# Nanobody mutants against a bacterial acyl dehydratase

Target, a bacterial acyl dehydratase: MIDTEDNFDTLEIGMTASYSQTITDADIKSFAEISGDNNPVHIDDEFAADSQFGRRIAHGLLSSSFFSALFGTKIPGPGCVYVSQSLKFLRPIYLDDTVNASVTIKRIDKQKRRIFFNTVCTVKDKIMILGKAELYLPKKLTGGKKQDNYN

Starting nanobody, numbered sequentially along its chain: QVQLQESGGGLVQAGGSLRVSCAASGRPIYYYDMAWFRQAPGKEREFLAAMMYLDETHYGDSVRGRFTISRDYAKNSVDLQLDGLRPEDTAVYYCAARIAEYDTFRPSLFDYWGQGTQVTVSS

Folding the sequences together gives this model.
Amino acid sequence: MIDTEDNFDTLEIGMTASYSQTITDADIKSFAEISGDNNPVHIDDEFAADSQFGRRIAHGLLSSSFFSALFGTKIPGPGCVYVSQSLKFLRPIYLDDTVNASVTIKRIDKQKRRIFFNTVCTVKDKIMILGKAELYLPKKLTGGKKQDNYN
Amino acid sequence: QVQLQESGGGLVQAGGSLRVSCAASGRPIYYYDMAWFRQAPGKEREFLAAMMYLDETHYGDSVRGRFTISRDYAKNSVDLQLDGLRPEDTAVYYCAARIAEYDTFRPSLFDYWGQGTQVTVSS
């Protein structure tokens, strides 16, 4: 029996996955609605024009949410559990910027099945967001009785 | 994959200052922990300084307070400012990089190395 959803043994230090998305007005408004973050620097053109940014900026956490998409769909893949994330917001990401999000495996704890990543968002190769993430990939059934142990 | 090239070595009088630079090519330095080491003739490579992903810095005991590591993402470089130089600082200075993250800075934990740059401190 082959467990097609358990990728843990295929993970290697240095593995990298990326995702790109252009941040639209609709994206910002949807994120504001879901999160409750209606800070006018994100949604009000006149307020943003008078700000230090000069025009509307995306929520830092909107762009950072792309790391979660990468983890759940690429590496470590479906079934992973997000354990922790740290973030530094170095530069603003503006409305209509194309964001590249990238995650890279830096350390693997095979005993605890934990995977440690560096995370980065860039726009036109400039670093906008840096961070670190820790993921857990639960063990799947492989030819026998399944044993899940979070502790 | 990443290639490292040191520069900025030379001859300097005791008490002087020097800046060595490590230019990286092939891949952005934000993929790596970056470090400086040195090796004097007949001695093992000695850890000097490291620059970690989120700007965390570490220094070897012999150079703490005298050497300063810095990073420039736009130039894709990592520099080491050498202040208060002494004749015993005479060595070949090496830049190194690793993808894997460890709590220690042994030379065997670094995968990519530059060719080195000579620093000579005269009395």
């Amino acid at each position: 029996m082959i467990d097609t959803e358990d990728n843990f043994d295929t993970l290697e230090i240095g593995m990298t996955a990326s995702y790109s998305q252009t941040i639209t007005d609709a994206d910002i408004k949807s994120f504001a609605e879901i999160s409750g973050d209606n800070n006018p620097v994100h949604i009000d053109d006149e307020f943003a024009a008078d700000s230090q940014f000069g025009r509307r900026i995306a929520h830092g956490l909107l762009s950072s949410s792309f790391f979660s998409a990468l983890f759940g769909t690429k590496i470590p893949g479906p079934g992973c559990v997000y354990v922790s994330q740290s973030l530094k917001f170095l530069r603003p990401i503006y409305l209509d910027d194309t964001v590249n999000a990238s995650v890279t495996i830096k350390r693997i704890d095979k005993q605890k099945r934990r995977i440690f990543f560096n995370t980065v968002c860039t726009v036109k190769d400039k670093i906008m967001i840096l961070g670190k993430a820790e993921l857990y990939l639960p063990k799947k059934l492989t030819g026998g009785k399944k044993q899940d142990n979070y502790n | 994959q990443v290639q490292l090239q040191e520069s900025g070595g030379g001859l300097v009088q005791a008490g002087g200052s020097l800046r060595v630079s490590c230019a990286a090519s092939g891949r952005p330095i934000y993929y790596y922990d970056m470090a400086w080491f040195r090796q004097a003739p007949g001695k093992e490579r000695e850890f000097l300084a490291a620059m970690m992903y989120l700007d965390e810095t570490h220094y070897g005991d012999s150079v703490r307070g005298r050497f300063t590591i810095s990073r420039d993402y736009a130039k894709n470089s990592v520099d080491l400012q050498l202040d208060g130089l002494r004749p015993e600082d005479t060595a070949v200075y090496y830049c190194a990089a690793r993808i894997a993250e460890y709590d220690t800075f042994r030379p065997s934990l670094f995968d990519y190395w530059g060719q080195g740059t000579q620093v000579t401190v005269s009395s």

All structures here are predicted, and the binding outcomes are computed from their interfaces rather than measured.

## Y53T/D55E/R98S

Combining Y53T/D55E in CDR2 with R98S in CDR3 is predicted to weaken binding relative to the starting design. Binder Tyr53 lies across target Asn118, Leu130, Gly131 and Lys132 and hydrogen bonds to the Thr119 backbone, whereas the smaller threonine engages only Asn118. Binder Glu55 keeps the salt bridge to target Lys88 and reaches Leu130, and binder Asp33 gains a salt bridge to target Lys106. The lost ring contacts may outweigh these gains, but no swap is tested alone here.

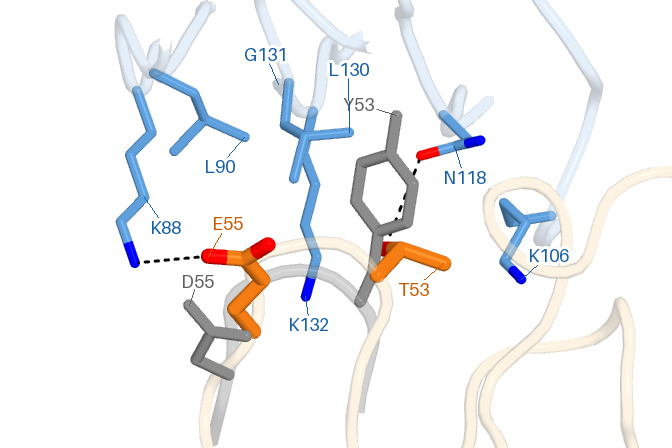
Y53T/D55E, with old side chains in gray, new ones in orange and target residues, including Lys88, Asn118 and Leu130, in blue. Each close-up shows one of several predicted models, with close polar atoms joined by dashes; only those that persist from model to model count as bonds in the text.

## L54Y/I99E

Weaker binding is also predicted for L54Y/I99E. In CDR2, Leu54 rests against target Leu130 and Lys132, while Ile99 in CDR3 meets target Ile13, Gly14 and Lys106. The mutant cannot be placed reliably on the target, so its contacts are unknown. Either the bulkier ring or the new charge could be responsible.

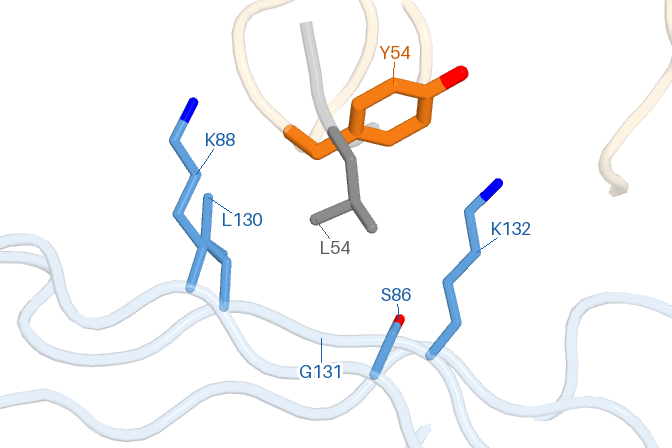
L54Y beside target Lys88, Leu130 and Lys132.

## Y30Q

The CDR1 swap Y30Q is predicted to weaken binding greatly. Binder Tyr30 covers target Val120 and Ile127, and with glutamine no dependable binding arrangement emerges. A flexible, polar amide is probably a poor partner for these nonpolar strand residues.

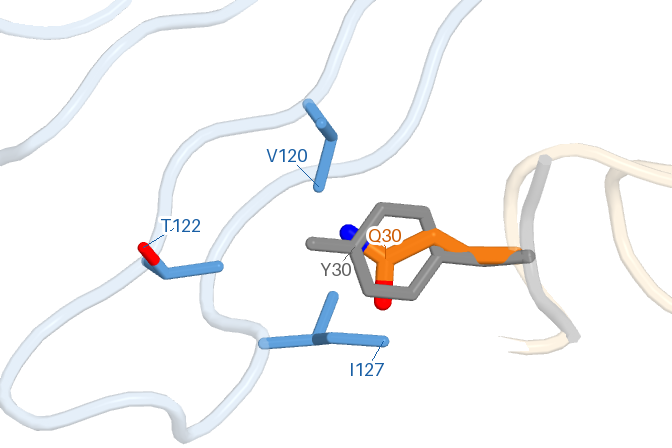
Y30Q with target Val120, Thr122 and Ile127.

## Y30I

Y30I, at the same position, weakens predicted binding. Isoleucine is nonpolar, like target Val120 and Ile127, yet the mutant's placement is uncertain. Hydrophobicity alone seems insufficient to replace tyrosine's long, flat side chain.

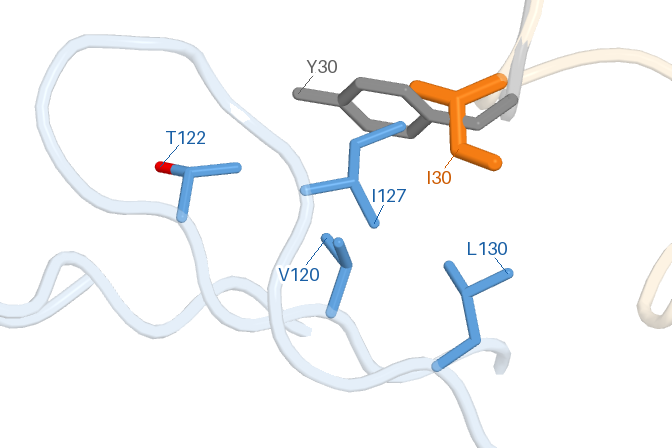
Y30I near target Val120, Ile127 and Leu130.

## Y31R/Y53I

Y31R/Y53I leaves predicted binding about the same, so the starting sequence remains the best design so far. In CDR1, Arg31 keeps the backbone hydrogen bond to target Lys106 but leans on Thr16 instead of Thr104. Binder Ile53 still meets target Asn118, Leu130 and Lys132, while losing Gly131 and the bond to Thr119. Gains elsewhere, including a salt bridge from binder Asp33 to target Lys106, may offset those losses.

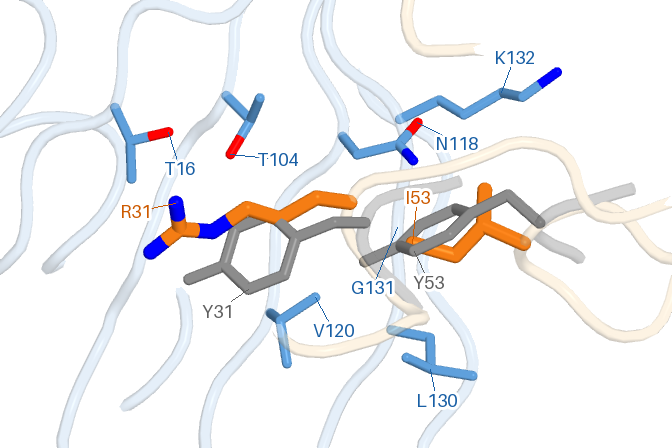
Y31R/Y53I among target Thr16, Thr104, Asn118, Leu130 and Lys132.

## Y53W/I99W/A100S

Predicted binding falls sharply with Y53W/I99W/A100S. The swaps alter both the binder's CDR2 contact around target Asn118 and its CDR3 contact with target Ile13, and the resulting complex is too uncertain to interpret. Two tryptophans may be hard to accommodate, though their effects cannot be separated from the serine's.

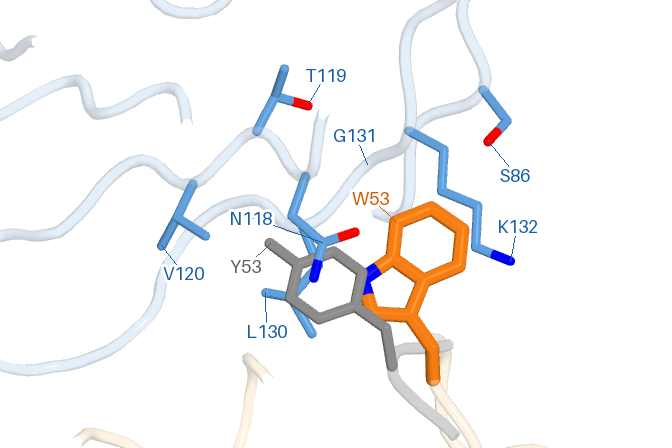
Y53W beside target Asn118, Thr119, Leu130 and Lys132.

## Y30F

Y30F, which removes just a hydroxyl, is predicted to weaken binding. The binder retains the ring that lay on target Val120 and Ile127, but no longer docks convincingly. The hydroxyl appears to matter, although the starting contacts show no hydrogen bond that would explain why.

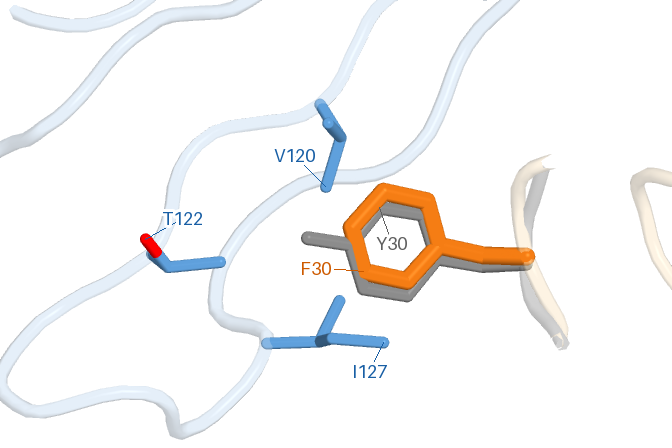
Y30F with target Val120, Thr122 and Ile127.

## Y31T

With Y31T in CDR1, binding is expected to weaken. Binder Tyr31 rests on target Thr104 and forms a backbone hydrogen bond with Lys106, while the mutant yields no trustworthy contacts. Since arginine is tolerated here alongside Y53I, threonine may be too short, or its branching may disturb the loop.

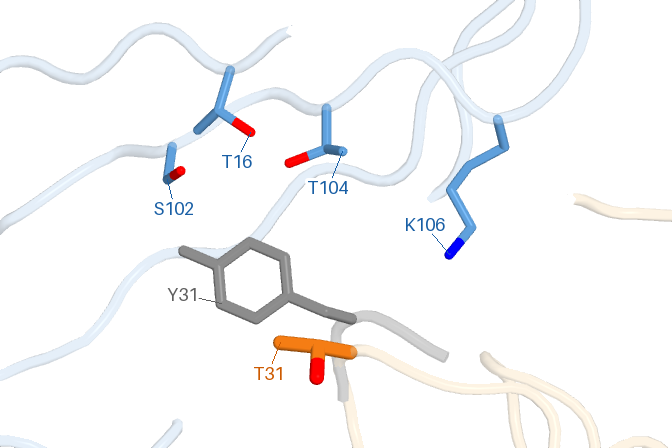
Y31T near target Ser102, Thr104 and Lys106.

## R27K/Y53L/L54M

R27K/Y53L/L54M is predicted to strengthen binding, and this mutant becomes the best design so far. Where binder Leu54 lay against target Leu130 and Lys132, Met54 also spreads over Ser86, Leu87, Lys88 and Gly131. Binder Leu53 keeps contact with target Asn118, Leu130 and Lys132, and binder Glu56 gains a salt bridge to that lysine. CDR1 position 27 goes from marginal contact to none that persists. Methionine's flexible reach across the strands is a plausible explanation, but the credit belongs to the three swaps together.

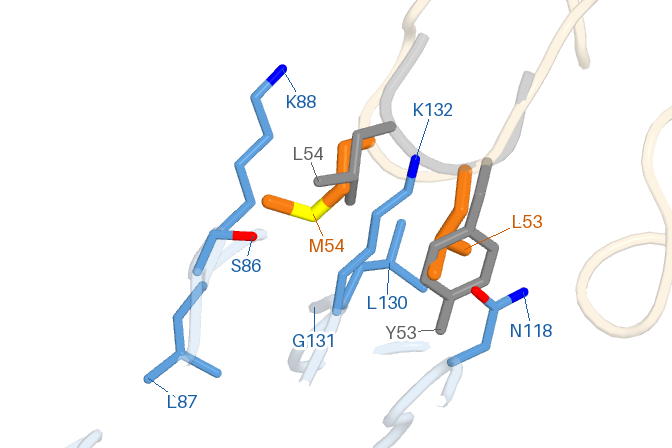
Y53L/L54M among target Ser86, Lys88, Asn118, Leu130 and Lys132.

## Y31F/M54L/R106E

On this new background, Y31F/M54L/R106E brings a large loss in predicted binding. It removes the broadly contacting binder Met54, takes the hydroxyl from Tyr31 and reverses the charge of CDR3 Arg106, which has no lasting contact with the target. Without a reliable model of the complex, the cause stays unresolved.

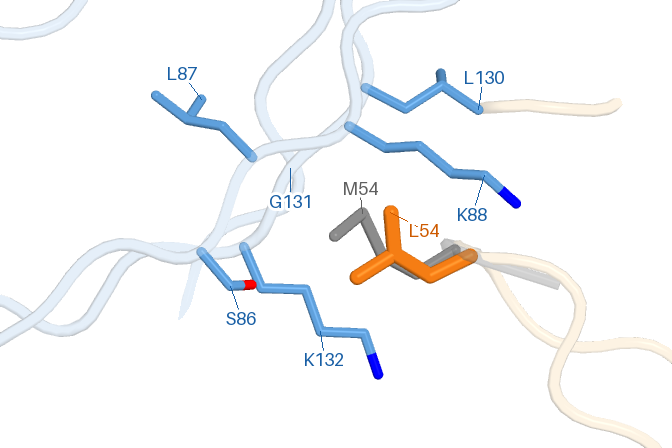
M54L beside target Ser86, Lys88, Leu130 and Lys132.

## L53T/D55E

The CDR2 pair L53T/D55E strengthens predicted binding and is carried forward. Binder Thr53 only grazes the surface that leucine covered, while the longer Glu55 holds the salt bridge to target Lys88 and adds contact with Leu130. In CDR1, Tyr30 gains a backbone hydrogen bond to target Asn118, and Tyr31 a hydrogen bond to target Ser102. Thr53 and Glu55 also appear in the first mutant, so their value seems to depend on context, perhaps on having Met54 between them.

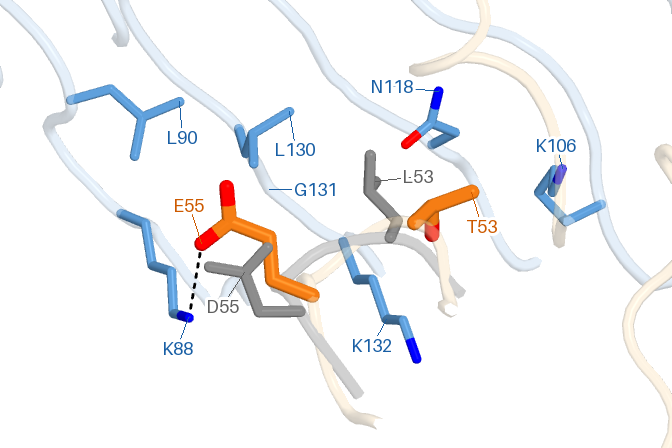
L53T/D55E with target Lys88, Asn118, Leu130 and Lys132.

## R98E

Reversing a CDR3 charge with R98E is predicted to weaken binding substantially. Both side chains merely brush target Lys106, and binder Asp33 even gains a salt bridge to that lysine. These contacts do not explain the loss.

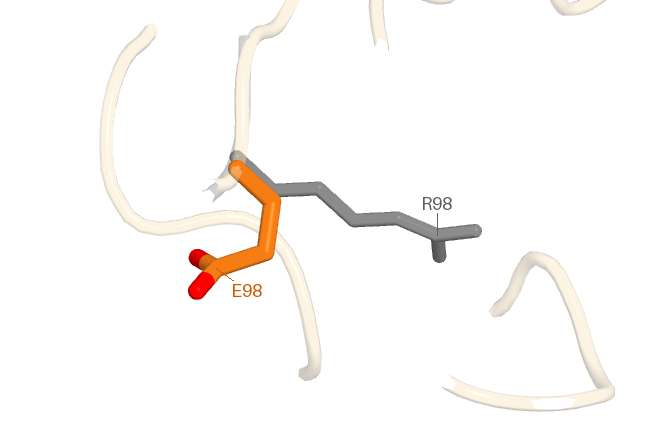
R98E, with no target residue near enough to be drawn.

## Y30N

Much weaker binding is predicted for Y30N. In the best design so far, binder Tyr30 covers target Val120, Thr122 and Ile127 and makes a backbone hydrogen bond with Asn118. The asparagine mutant has no well-defined position on the target. As with glutamine, a polar amide probably cannot supply the ring's packing.

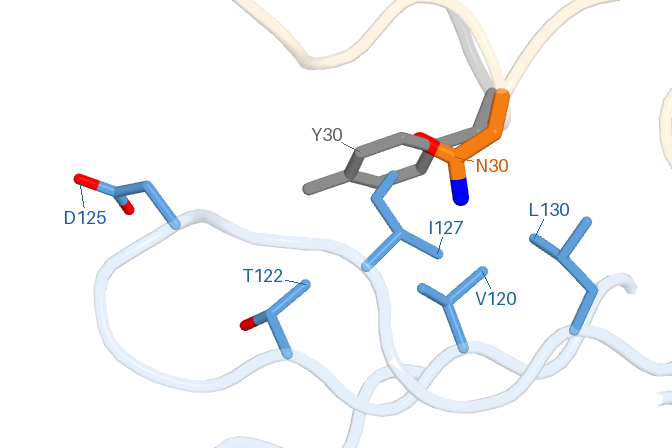
Y30N near target Val120, Thr122 and Ile127.

## E55F

E55F in CDR2 severely weakens predicted binding. Phenylalanine could in principle lie against target Leu130, as binder Glu55 does, but it cannot form the salt bridge to target Lys88. Although the mutant's docking is unreliable, the result suggests that the charge shared by aspartate and glutamate matters here.

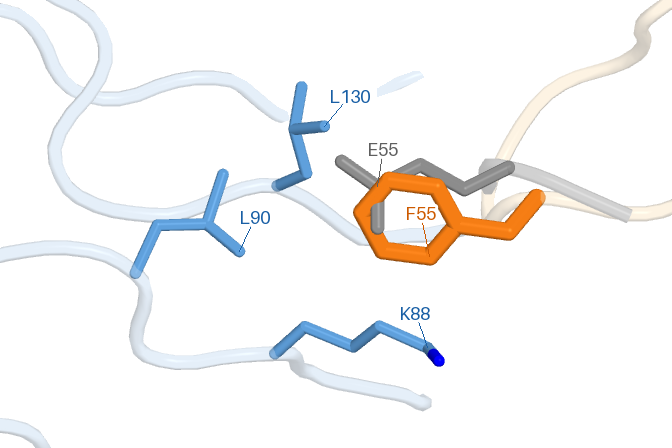
E55F beside target Lys88, Leu90 and Leu130.

## E101L

The CDR3 swap E101L is expected to weaken binding greatly. Binder Glu101 pairs its backbone with that of target Lys106 and forms a salt bridge with Lys132. Leucine cannot make the charged interaction, which may help hold the loop in place, and no credible bound arrangement is found.

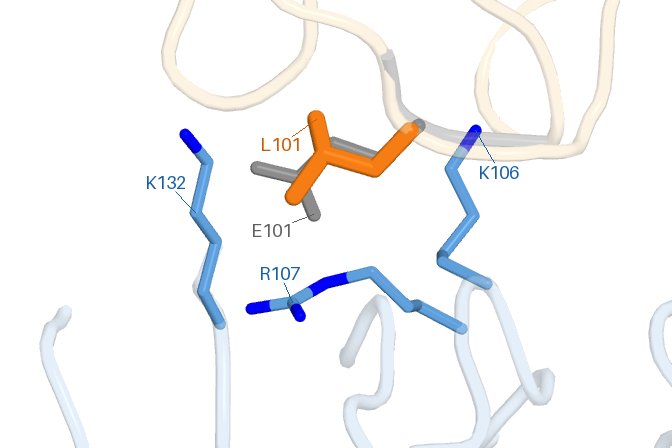
E101L with target Lys106, Arg107 and Lys132.

## K27Y/Y30M/Y31F

Changing CDR1 through K27Y/Y30M/Y31F produces a steep drop in predicted binding. Binder Lys27 only skims target Thr16, but the other swaps remove the ring over target Val120, Thr122 and Ile127 and the hydroxyl available to Ser102. Either loss could contribute, though the new contacts are too uncertain to read.

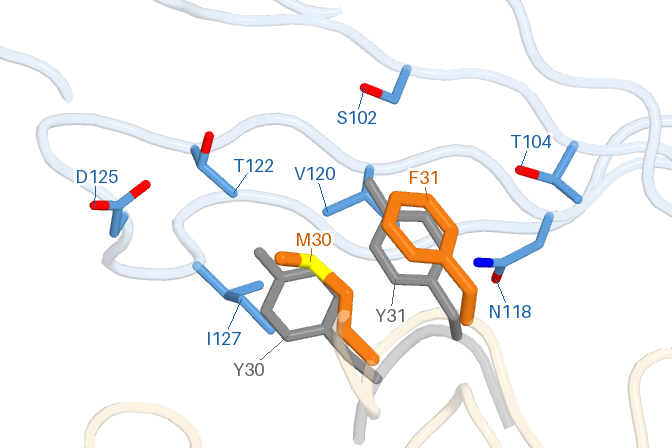
Y30M/Y31F among target Ser102, Asn118, Val120 and Ile127.

## Y30H

Y30H is predicted to weaken binding by a wide margin. Binder His30 preserves the backbone hydrogen bond to target Asn118 and the contacts with Val120 and Ile127, but not with Thr122. The salt bridge from binder Glu56 to target Lys132 also disappears. A smaller, more polar ring seems to occupy the site while covering it less well.

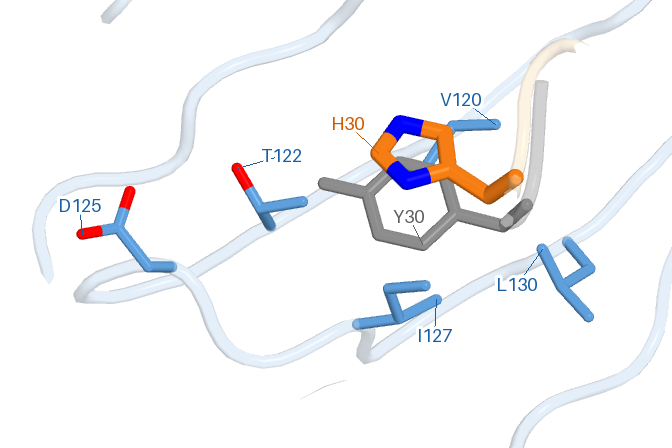
Y30H beside target Val120, Thr122 and Ile127.

## R98S

On its own, R98S is predicted to strengthen binding, and it is kept. Binder Ser98 gives up arginine's faint contact with target Lys106. That lysine gains a salt bridge from binder Asp33 and packing from Glu101, while losing its backbone hydrogen bond with binder Tyr31. Removing a bulky positive neighbor may let the lysine settle among the binder's acids. R98E gains the same salt bridge yet fares far worse, so the benefit probably also depends on serine being small and neutral.

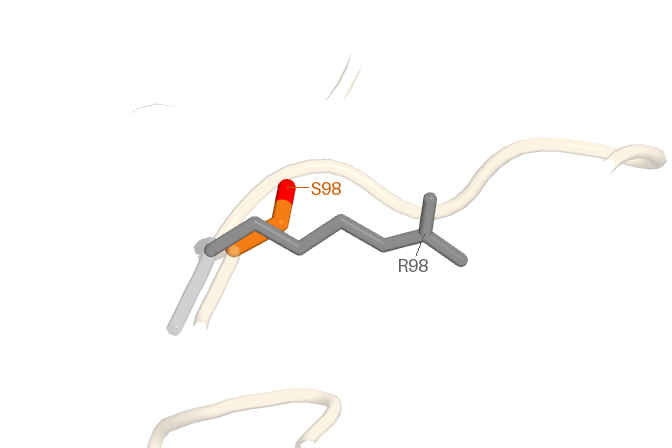
R98S, with no target residue within drawing range.

## The final design

The best design overall carries R27K/Y53T/L54M/D55E/R98S. It is predicted to bind far more strongly than the starting nanobody, and its interface is modelled with moderate confidence.

Final sequence: QVQLQESGGGLVQAGGSLRVSCAASGKPIYYYDMAWFRQAPGKEREFLAAMMTMEETHYGDSVRGRFTISRDYAKNSVDLQLDGLRPEDTAVYYCAASIAEYDTFRPSLFDYWGQGTQVTVSS

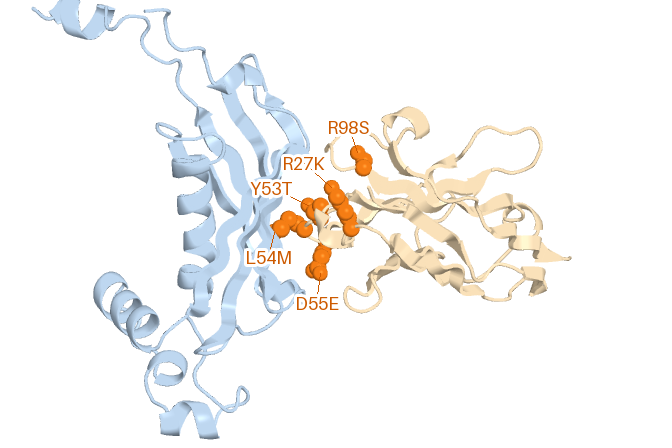
The whole final complex, with the target in pale blue, the binder in pale orange and side chains that differ from the start as orange spheres.

## What this target wants from a binder

The predictions favor acidic side chains facing the target's lysines: binder Glu55 with target Lys88, binder Glu101 with target Lys132, and binder Asp33 with target Lys106. Near that last pair, binder position 98 does best with a small, neutral serine, at least once CDR2 has its final sequence.

For packing, they favor tyrosine at binder position 30, over target Val120, Thr122 and Ile127, where every replacement tried weakens predicted binding. Binder Tyr31 adds a hydrogen bond to target Ser102. In CDR2, the preferred combination puts a compact Thr53 against target Asn118 and a flexible Met54 across the strands bearing target Ser86 and Leu130. Supporting contacts come from framework Tyr73 on target Leu90 and Ile127, binder Ala100 on target Ile13, and a backbone hydrogen bond between binder Ile99 and target Lys106.

The predictions argue against hydrophobic replacements for the binder's acids at 55 and 101, threonine at 31 and glutamate at 98. Mutants with larger aromatic residues at 53, 54 or 99 also fare poorly, though these are tested only in combinations. Swaps that lose as a group can still merit another try: Thr53, Glu55 and Ser98 together weaken predicted binding in the starting design, yet strengthen it once Lys27 and Met54 are present.